# A nanobody against a Micrarchaeota OB domain

A lone tryptophan sits on a strand of the target, a Replication protein A OB domain-containing protein from unclassified Candidatus Micrarchaeota. Its broad ring shares the site with aliphatic side chains, small hydroxyl groups and basic residues.

Target sequence: MKICELKPGMNCELVGEVVEASETRTIITKYGKKLKVRNIQIKDDSGSVAVTLWEDETTIPDSGANRQLEIKNGYVREYQGKISVSSGRGGTISLL

Starting nanobody (VHH): EVQLVESGGGVVQPGGSLRLSCAASGFTVRDYEMSWVRQAPGKGPEWVSYIKAGSGRTRYADSVKGRFTISRDNSKNTLYLQMNSLRPEDTALYYCAKPMEIDGRTYYILSSQGTLVTVSS

Folding the sequences together gives this model.
Amino acid sequence: MKICELKPGMNCELVGEVVEASETRTIITKYGKKLKVRNIQIKDDSGSVAVTLWEDETTIPDSGANRQLEIKNGYVREYQGKISVSSGRGGTISLL
Amino acid sequence: EVQLVESGGGVVQPGGSLRLSCAASGFTVRDYEMSWVRQAPGKGPEWVSYIKAGSGRTRYADSVKGRFTISRDNSKNTLYLQMNSLRPEDTALYYCAKPMEIDGRTYYILSSQGTLVTVSS
């Protein structure tokens, strides 16, 4: 599907080019579980969207020359008027 | 970019005092509920104290109540923990923490390395 079609609460399947990537950050839950998180931007011919990468996903943007990223079984969320995508249950994020 | 840099740890005798600092950049400390978190060797993290956004109302874990004081200096964008009457069980790495909302859940950005407080005779 295309980025312009995304709406909060849906599952999605996307392919896009990584155009921005933040540094990976270590954060913790209230109960002390440490997690890695990284925010990136991907685009297709219809728009751009933020993607949140968790844990081992955070290394994906660094692991090759190809900047095309595929999301299968992604999930669309909204916070403060901005949408973002992450892998859903059983979801995968990979470089093409 | 949010950064938190802690300092002020060291080795101190029981009954001694230390003041920890946490210099913040990339956000305004007054706008967030800021916390001090400590982790003793082999233990999970313990929330020691927090200071509410805006009003600055404070709360403390029972283990440190009456001995520790959290404060902030908004002109320096810095969080403090004054630790008095230190005990061996206060030995830990101390971190400051900023809340972060991701997908409707609250997580916390910790300062980078922690500042080690060792209380021993």
């Amino acid at each position: 599907m295309k980025i312009c079609e995304l709406k909060p609460g849906m599952n999605c399947e996307l392919v896009g080019e990584v155009v921005e990537a933040s540094e990976t950050r270590t954060i913790i839950t209230k109960y002390g579980k440490k997690l890695k998180v990284r925010n990136i931007q991907i685009k297709d011919d219809s728009g751009s969207v933020a993607v949140t990468l968790w844990e081992d996903e955070t290394t994906i943007p660094d692991s090759g020359a190809n900047r095309q990223l595929e999301i299968k079984n992604g999930y669309v969320r909204e916070y403060q008027g901005k949408i973002s995508v992450s892998s859903g249950r059983g979801g995968t994020i990979s470089l093409l | 970019e949010v950064q938190l840099v802690e300092s002020g740890g060291g080795v101190v005798q029981p009954g001694g005092s230390l003041r920890l600092s946490c210099a913040a950049s990339g956000f305004t400390v007054r706008d967030y509920e800021m916390s001090w978190v400590r982790q003793a060797p082999g233990k999970g993290p313990e929330w020691v104290s927090y200071i509410k956004a805006g009003s600055g109302r404070t709360r403390y874990a029972d283990s440190v109540k009456g001995r520790f004081t959290i404060s902030r200096d908004n002109s320096k964008n810095t969080l403090y923990l004054q630790m008095n009457s230190l005990r061996p069980e206060d030995t830990a790495l101390y971190y400051c923490a900023k809340p972060m909302e991701i997908d409707g859940r609250t997580y916390y950005i910790l300062s980078s390395q922690g500042t080690l407080v060792t209380v021993s005779s």

All structures here are computed, and every effect on binding reflects a model's assessment of the predicted interface, not a measurement. Numbering is sequential, following no antibody scheme.

At the start, the binder's CDR3 loop places I102 and Y107 against the tryptophan, target W54. Binder Y108 pairs its backbone with target I28, I109 rests on target R25, and D103 forms a salt bridge with target R77.

## The R25–T29 strand and the aromatic patches

The first candidate combines G54R, E101I, I102V and Y108W, and is a better predicted binder than the start. W108 keeps the backbone hydrogen bond to target I28 and the packing against T29 and K30, and now lies against I28 too. I101 offers target Y79 a hydrocarbon in place of an acid, V102 still meets target W54, and binder R54 has no lasting contact. Binder D103 trades its salt bridge for hydrogen bonds to target T52 and S84. Improved nonpolar packing is plausible, though no change is isolated. All four pass into the running best.

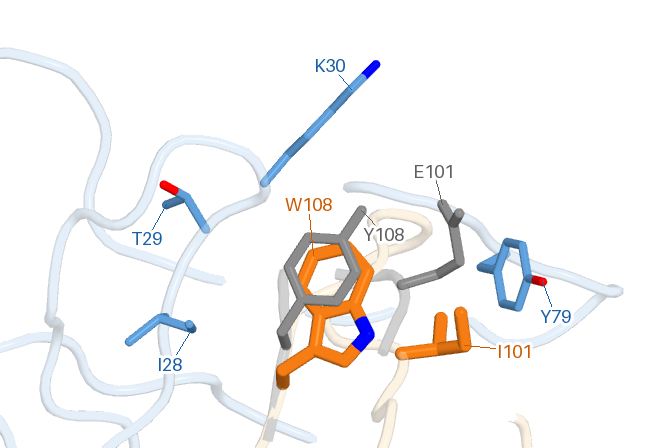
Y108W and E101I beside target I28, T29, K30 and Y79, with old side chains gray, new ones orange and target residues blue. Throughout, dashed lines are the polar contacts of just the one model drawn; the discussion ignores those that don't recur across predictions.

W108I with I109E ranks lower than the running best. I108 retains the backbone bond but gives up the ring's packing along target I28 to K30. E109 only grazes target R25, despite their opposite charges, and binder V2, W47 and Y107 also lose contacts. Placing an acid near an arginine does not guarantee a salt bridge.

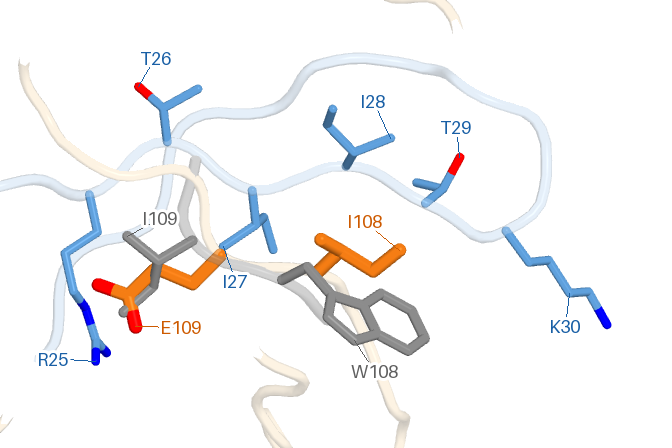
W108I and I109E along target R25 to K30.

The pair G104Y and I109G is strongly disfavored by the calculation, which finds no reliable placement for the binder. Glycine removes the side chain that lay against target R25, while tyrosine adds bulk where G104 skimmed target Y79. Either could be responsible.

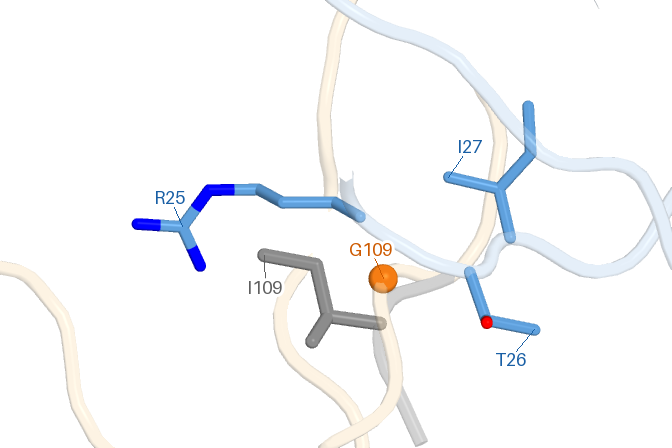
I109G beside target R25, T26 and I27.

## The polar patch at T52, R77 and S84

A candidate carrying R54G, V102L, D103Y and I109E comes out far behind in the prediction. Its pose is too uncertain to interpret. In the running best, D103 hydrogen-bonds to target T52 and S84, an arrangement a bulky tyrosine is unlikely to reproduce. The side chains facing target W54 and R25 change too, so the cause remains open.

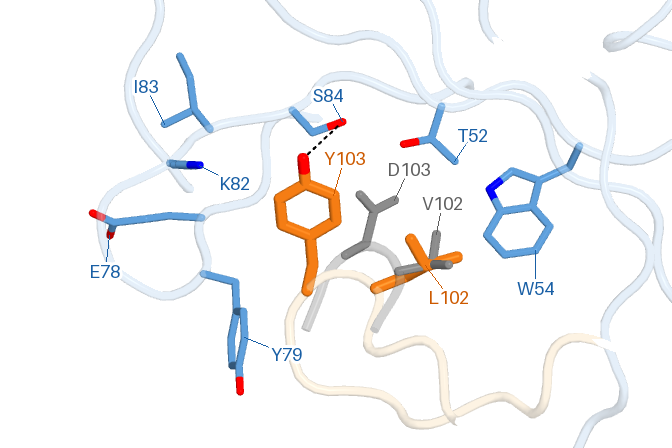
D103Y and V102L near target T52, W54, Y79 and S84.

Together, I101L, D103P, G104A and I109L make a much poorer predicted binder, with no dependable pose. Proline lacks the carboxylate that engages target T52 and S84. Proline and alanine also restrict the backbone more than aspartate and glycine do, which may distort the loop.

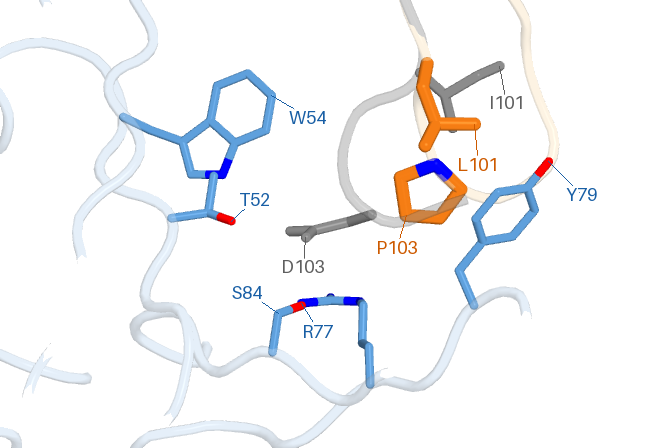
D103P and I101L laid onto the earlier design's pose, near target T52, R77, Y79 and S84.

## Around I28 and R25

The set R30G, S55T, W108G and I109L ranks far lower, and the binder's position becomes uncertain. Binder R30 and S55 have no persistent target contacts to lose, whereas W108 covers target I28, T29 and K30. Removal of that ring is a likely contributor.

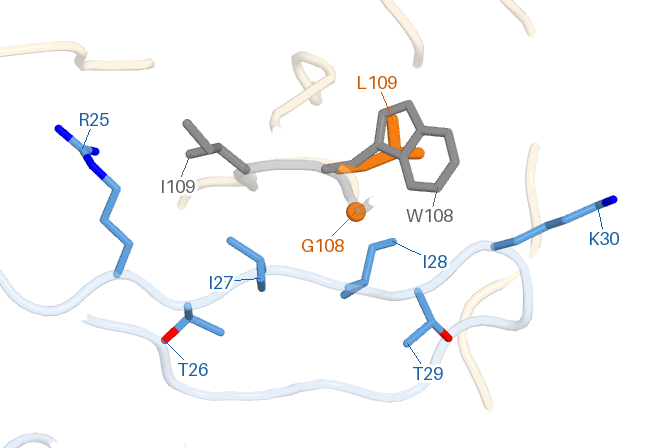
W108G and I109L laid onto the earlier design's pose, along target R25 to K30.

I101V plus L110F is predicted to destabilize the complex greatly. Both changes preserve hydrophobic character, yet no convincing pose emerges. Valine may reach target Y79 less well, or phenylalanine may be too large for the place L110 occupies against target I28.

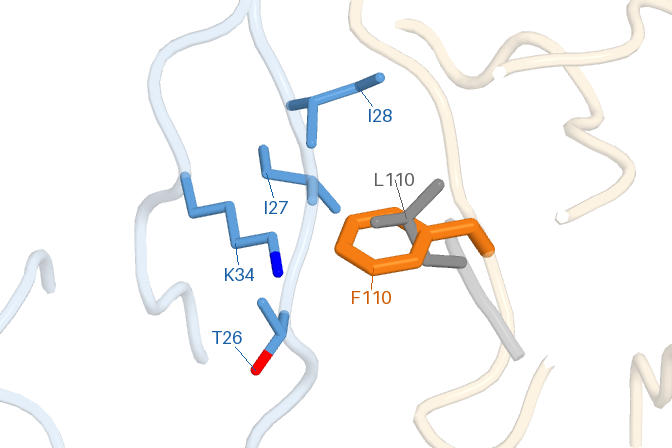
L110F among target T26, I27, I28 and K34.

With M100L, D103E, Y107R and L110T, the candidate is heavily disfavored by the calculation and cannot be placed reliably. Arginine brings charge to where Y107 lay among target I27, T29, L35 and W54, a largely nonpolar group. Glutamate lengthens the acid facing target T52 and S84, and threonine offers target I28 less hydrocarbon. M100 had only marginal contacts. Several penalties may be adding up.

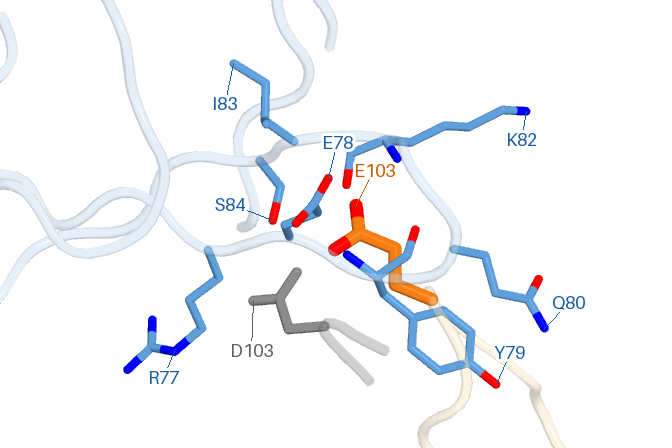
D103E laid onto the earlier design's pose, near target R77, Y79 and S84.

S55T with I109L ranks far higher and becomes the running best. T55 makes no steady contact, and L109 lies against target R25 as isoleucine did. Elsewhere, binder P45 gains packing and Y95 a hydrogen bond with target K34, although binder E1 nears the like charge of target E23. Leucine branches farther from the backbone and may let the framework settle differently, but the local contacts do not explain so large a gain or separate the two changes. The same pair ranked far lower alongside R30G and W108G, which implicates one or both of those glycines.

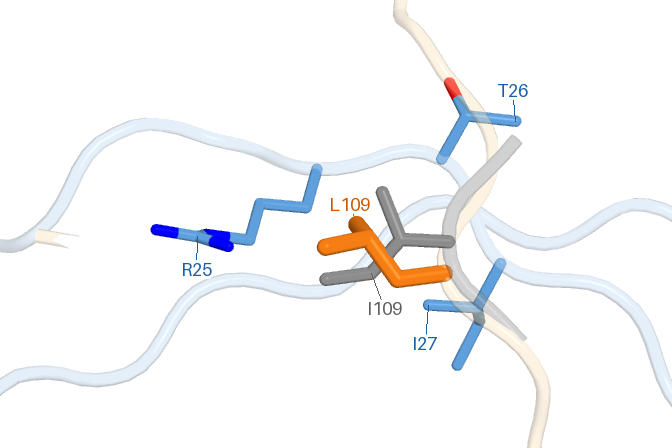
I109L beside target R25, T26 and I27.

## W54 and the neighboring polar patch

Y107K with L110M is a far poorer predicted binder than the new running best, and its pose is unresolved. Lysine replaces the flat ring against target W54 with a flexible, charged chain. Methionine alters a position where L110 touches target I28 and K34 and pairs its backbone with T26. Either could loosen the fit.

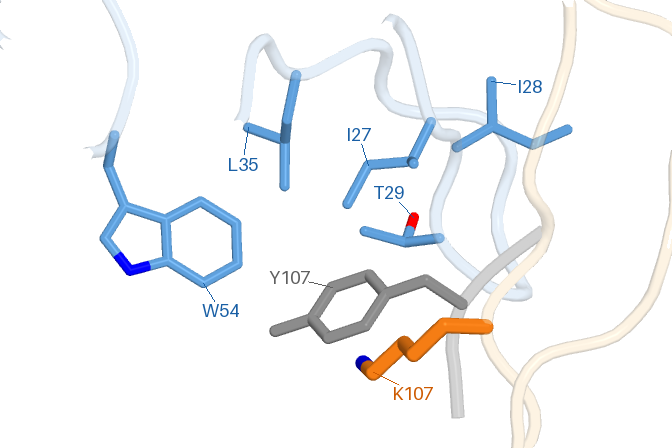
Y107K laid onto the earlier design's pose, among target I27, T29, L35 and W54.

The changes G104R and Y107T come out far behind in the prediction, without a trustworthy pose. Threonine is probably too short to span target I27, T29, L35 and W54 as tyrosine does. Arginine may also crowd the loop near target Y79.

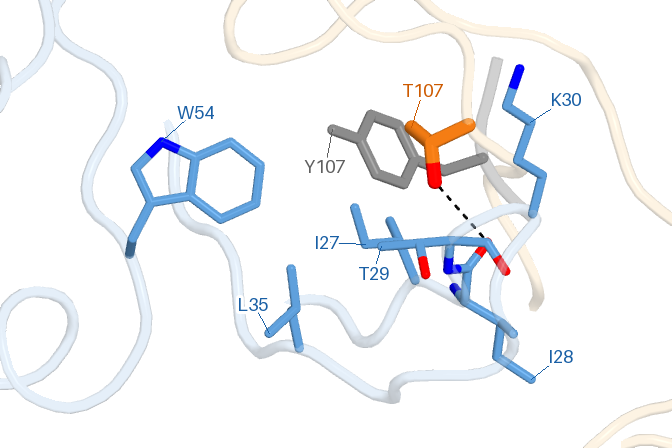
Y107T near target I27, T29, L35 and W54.

Pairing D103S with G104E gives a candidate that ranks lower. In the running best, D103 hydrogen-bonds to target T52 and S84 and again forms the salt bridge with R77. Serine keeps only the packing against R77. E104 also leans on R77 and bonds to the backbone of target E78, while binder E1 gains a salt bridge with target R25. These additions apparently fail to replace a well-positioned aspartate.

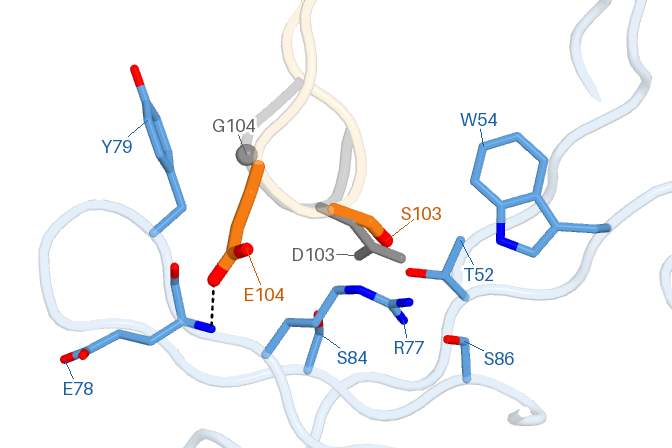
D103S and G104E near target T52, R77, E78 and S84.

G104V with Y107F is strongly disfavored by the calculation, leaving no settled pose. Phenylalanine keeps the ring that faces target W54 and lacks only the hydroxyl. That group may matter, but it is equally possible that branched valine cannot adopt the backbone shape of G104.

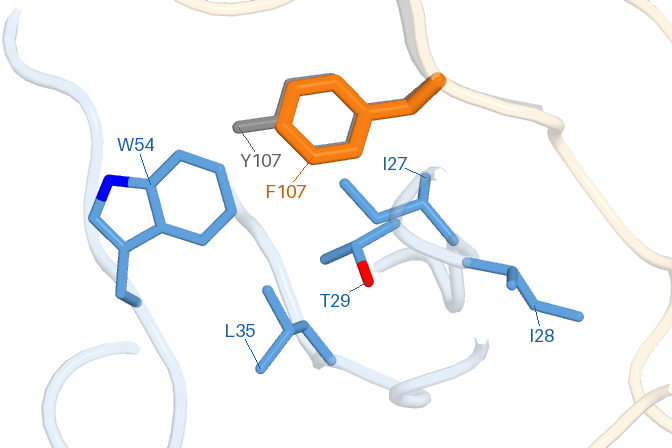
Y107F among target I27, T29, L35 and W54.

## The strand edge and the periphery

W108V and L109S together are predicted to destabilize the complex substantially. V108 preserves the backbone bond to target I28 without the tryptophan's packing, and S109 merely brushes target R25 to I27. Binder P45 loses its contact with target G32, and W47 those with I28 and K30. Large side chains here may help seat the framework as well as the loop.

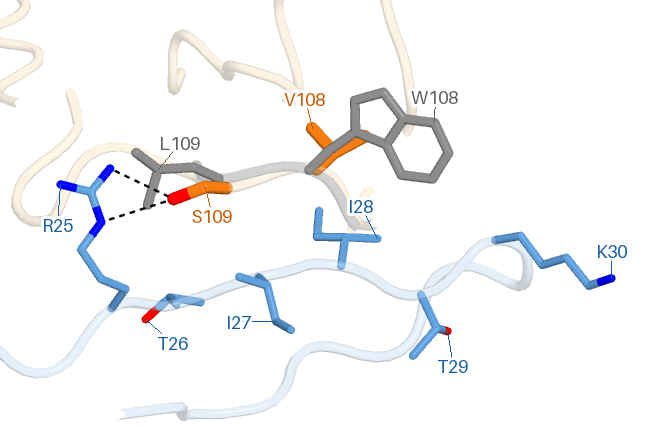
W108V and L109S along target R25 to K30.

The binder changes A53G and R54Y rank about level with the running best and are not carried forward. Neither position holds a steady target contact before or after, which probably explains the tolerance.

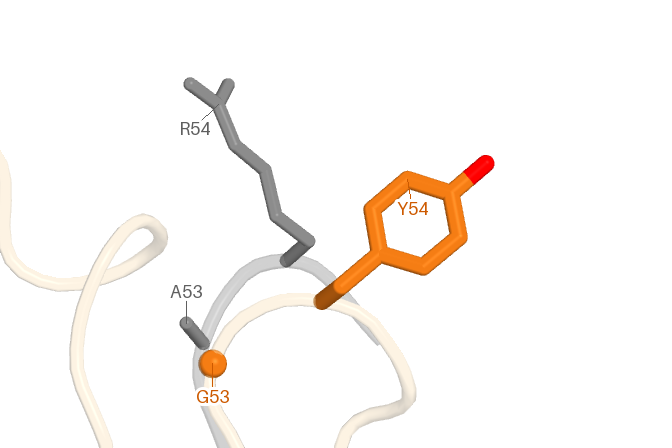
A53G and R54Y in the binder, with no target residue close enough to draw.

A candidate with I101W and W108N ranks much lower. W101 still meets target Y79, but N108 keeps only the backbone bond to target I28, and binder W47 again loses its contacts with target I28 and K30. New contacts from binder D103 to target W54 and R77 do not appear to compensate. The pattern resembles that of I108 and V108, suggesting that backbone pairing needs support from a broad side chain.

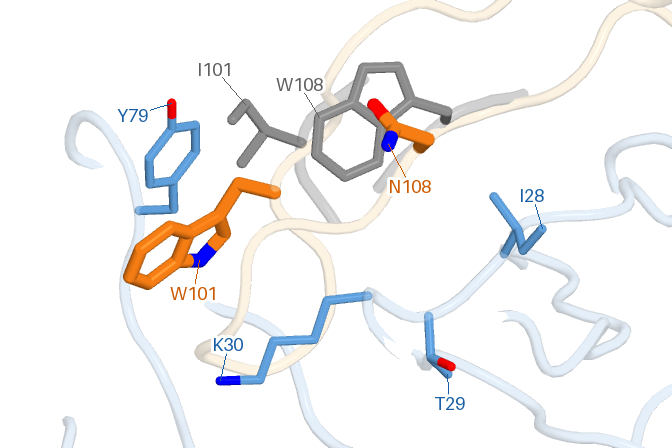
W108N and I101W beside target I28, T29, K30 and Y79.

The combination G104Y, Y107F, L109F and L110R is a much poorer predicted binder, with no reliable pose to inspect. Arginine replaces a leucine that lay against target I28 and K34, so it may both spoil the packing and repel the lysine. The added bulk at binder positions 104 and 109 and the missing hydroxyl at 107 could also contribute.

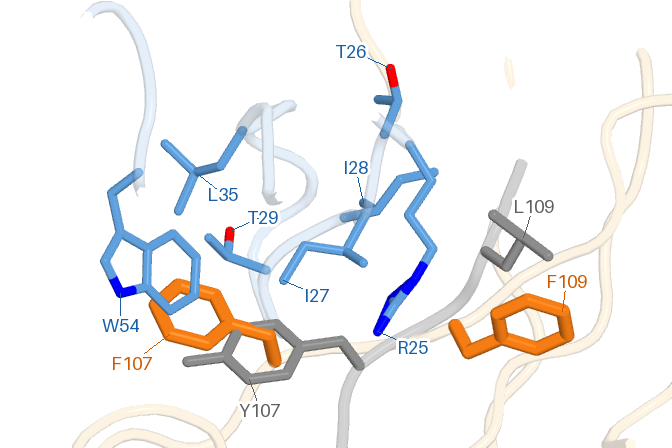
Y107F and L109F near target R25, I27, T29, L35 and W54.

## The whole interface

The best design overall carries G54R, S55T, E101I, I102V, Y108W and I109L. It is a far better predicted binder than the start, and its interface is modelled with moderate confidence.

Final sequence: EVQLVESGGGVVQPGGSLRLSCAASGFTVRDYEMSWVRQAPGKGPEWVSYIKARTGRTRYADSVKGRFTISRDNSKNTLYLQMNSLRPEDTALYYCAKPMIVDGRTYWLLSSQGTLVTVSS

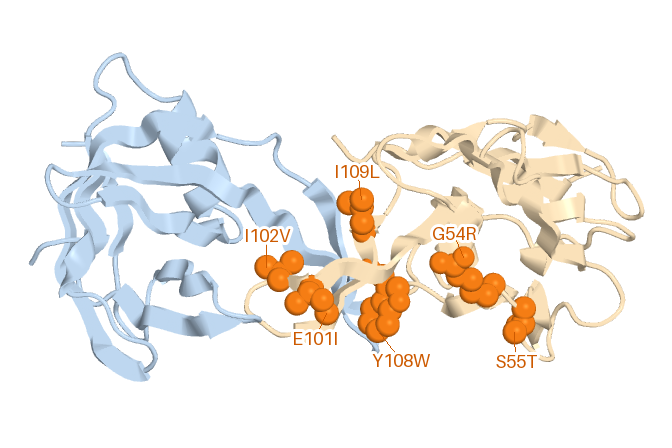
The final complex, with the target pale blue, the binder pale orange and side chains that differ from the start as orange spheres.

The predictions favor a binder that pairs its backbone with target T26 and I28 and covers that strand with nonpolar side chains. This means tryptophan at binder position 108 over target I28 to K30, leucine at 109 against target R25, and leucine at 110 against target I28 and K34. Framework residues Q39, P45, W47 and Y95 extend the interface across target I28, K30, G32 and K34.

At the target's aromatic residues, the favored arrangement sets binder Y107 and aliphatic V102 against W54, and I101 against Y79. The polar patch of target T52, R77 and S84 is best served by a short acid, binder D103, with glycine beside it at 104.

Because the changes come in groups, these preferences are inferences. They argue against small or nonaromatic side chains at binder position 108, acidic or very small ones at 109, and replacement of D103, G104, Y107 or L110. Binder positions 53 and 54, which make no steady contact, appear freer to vary.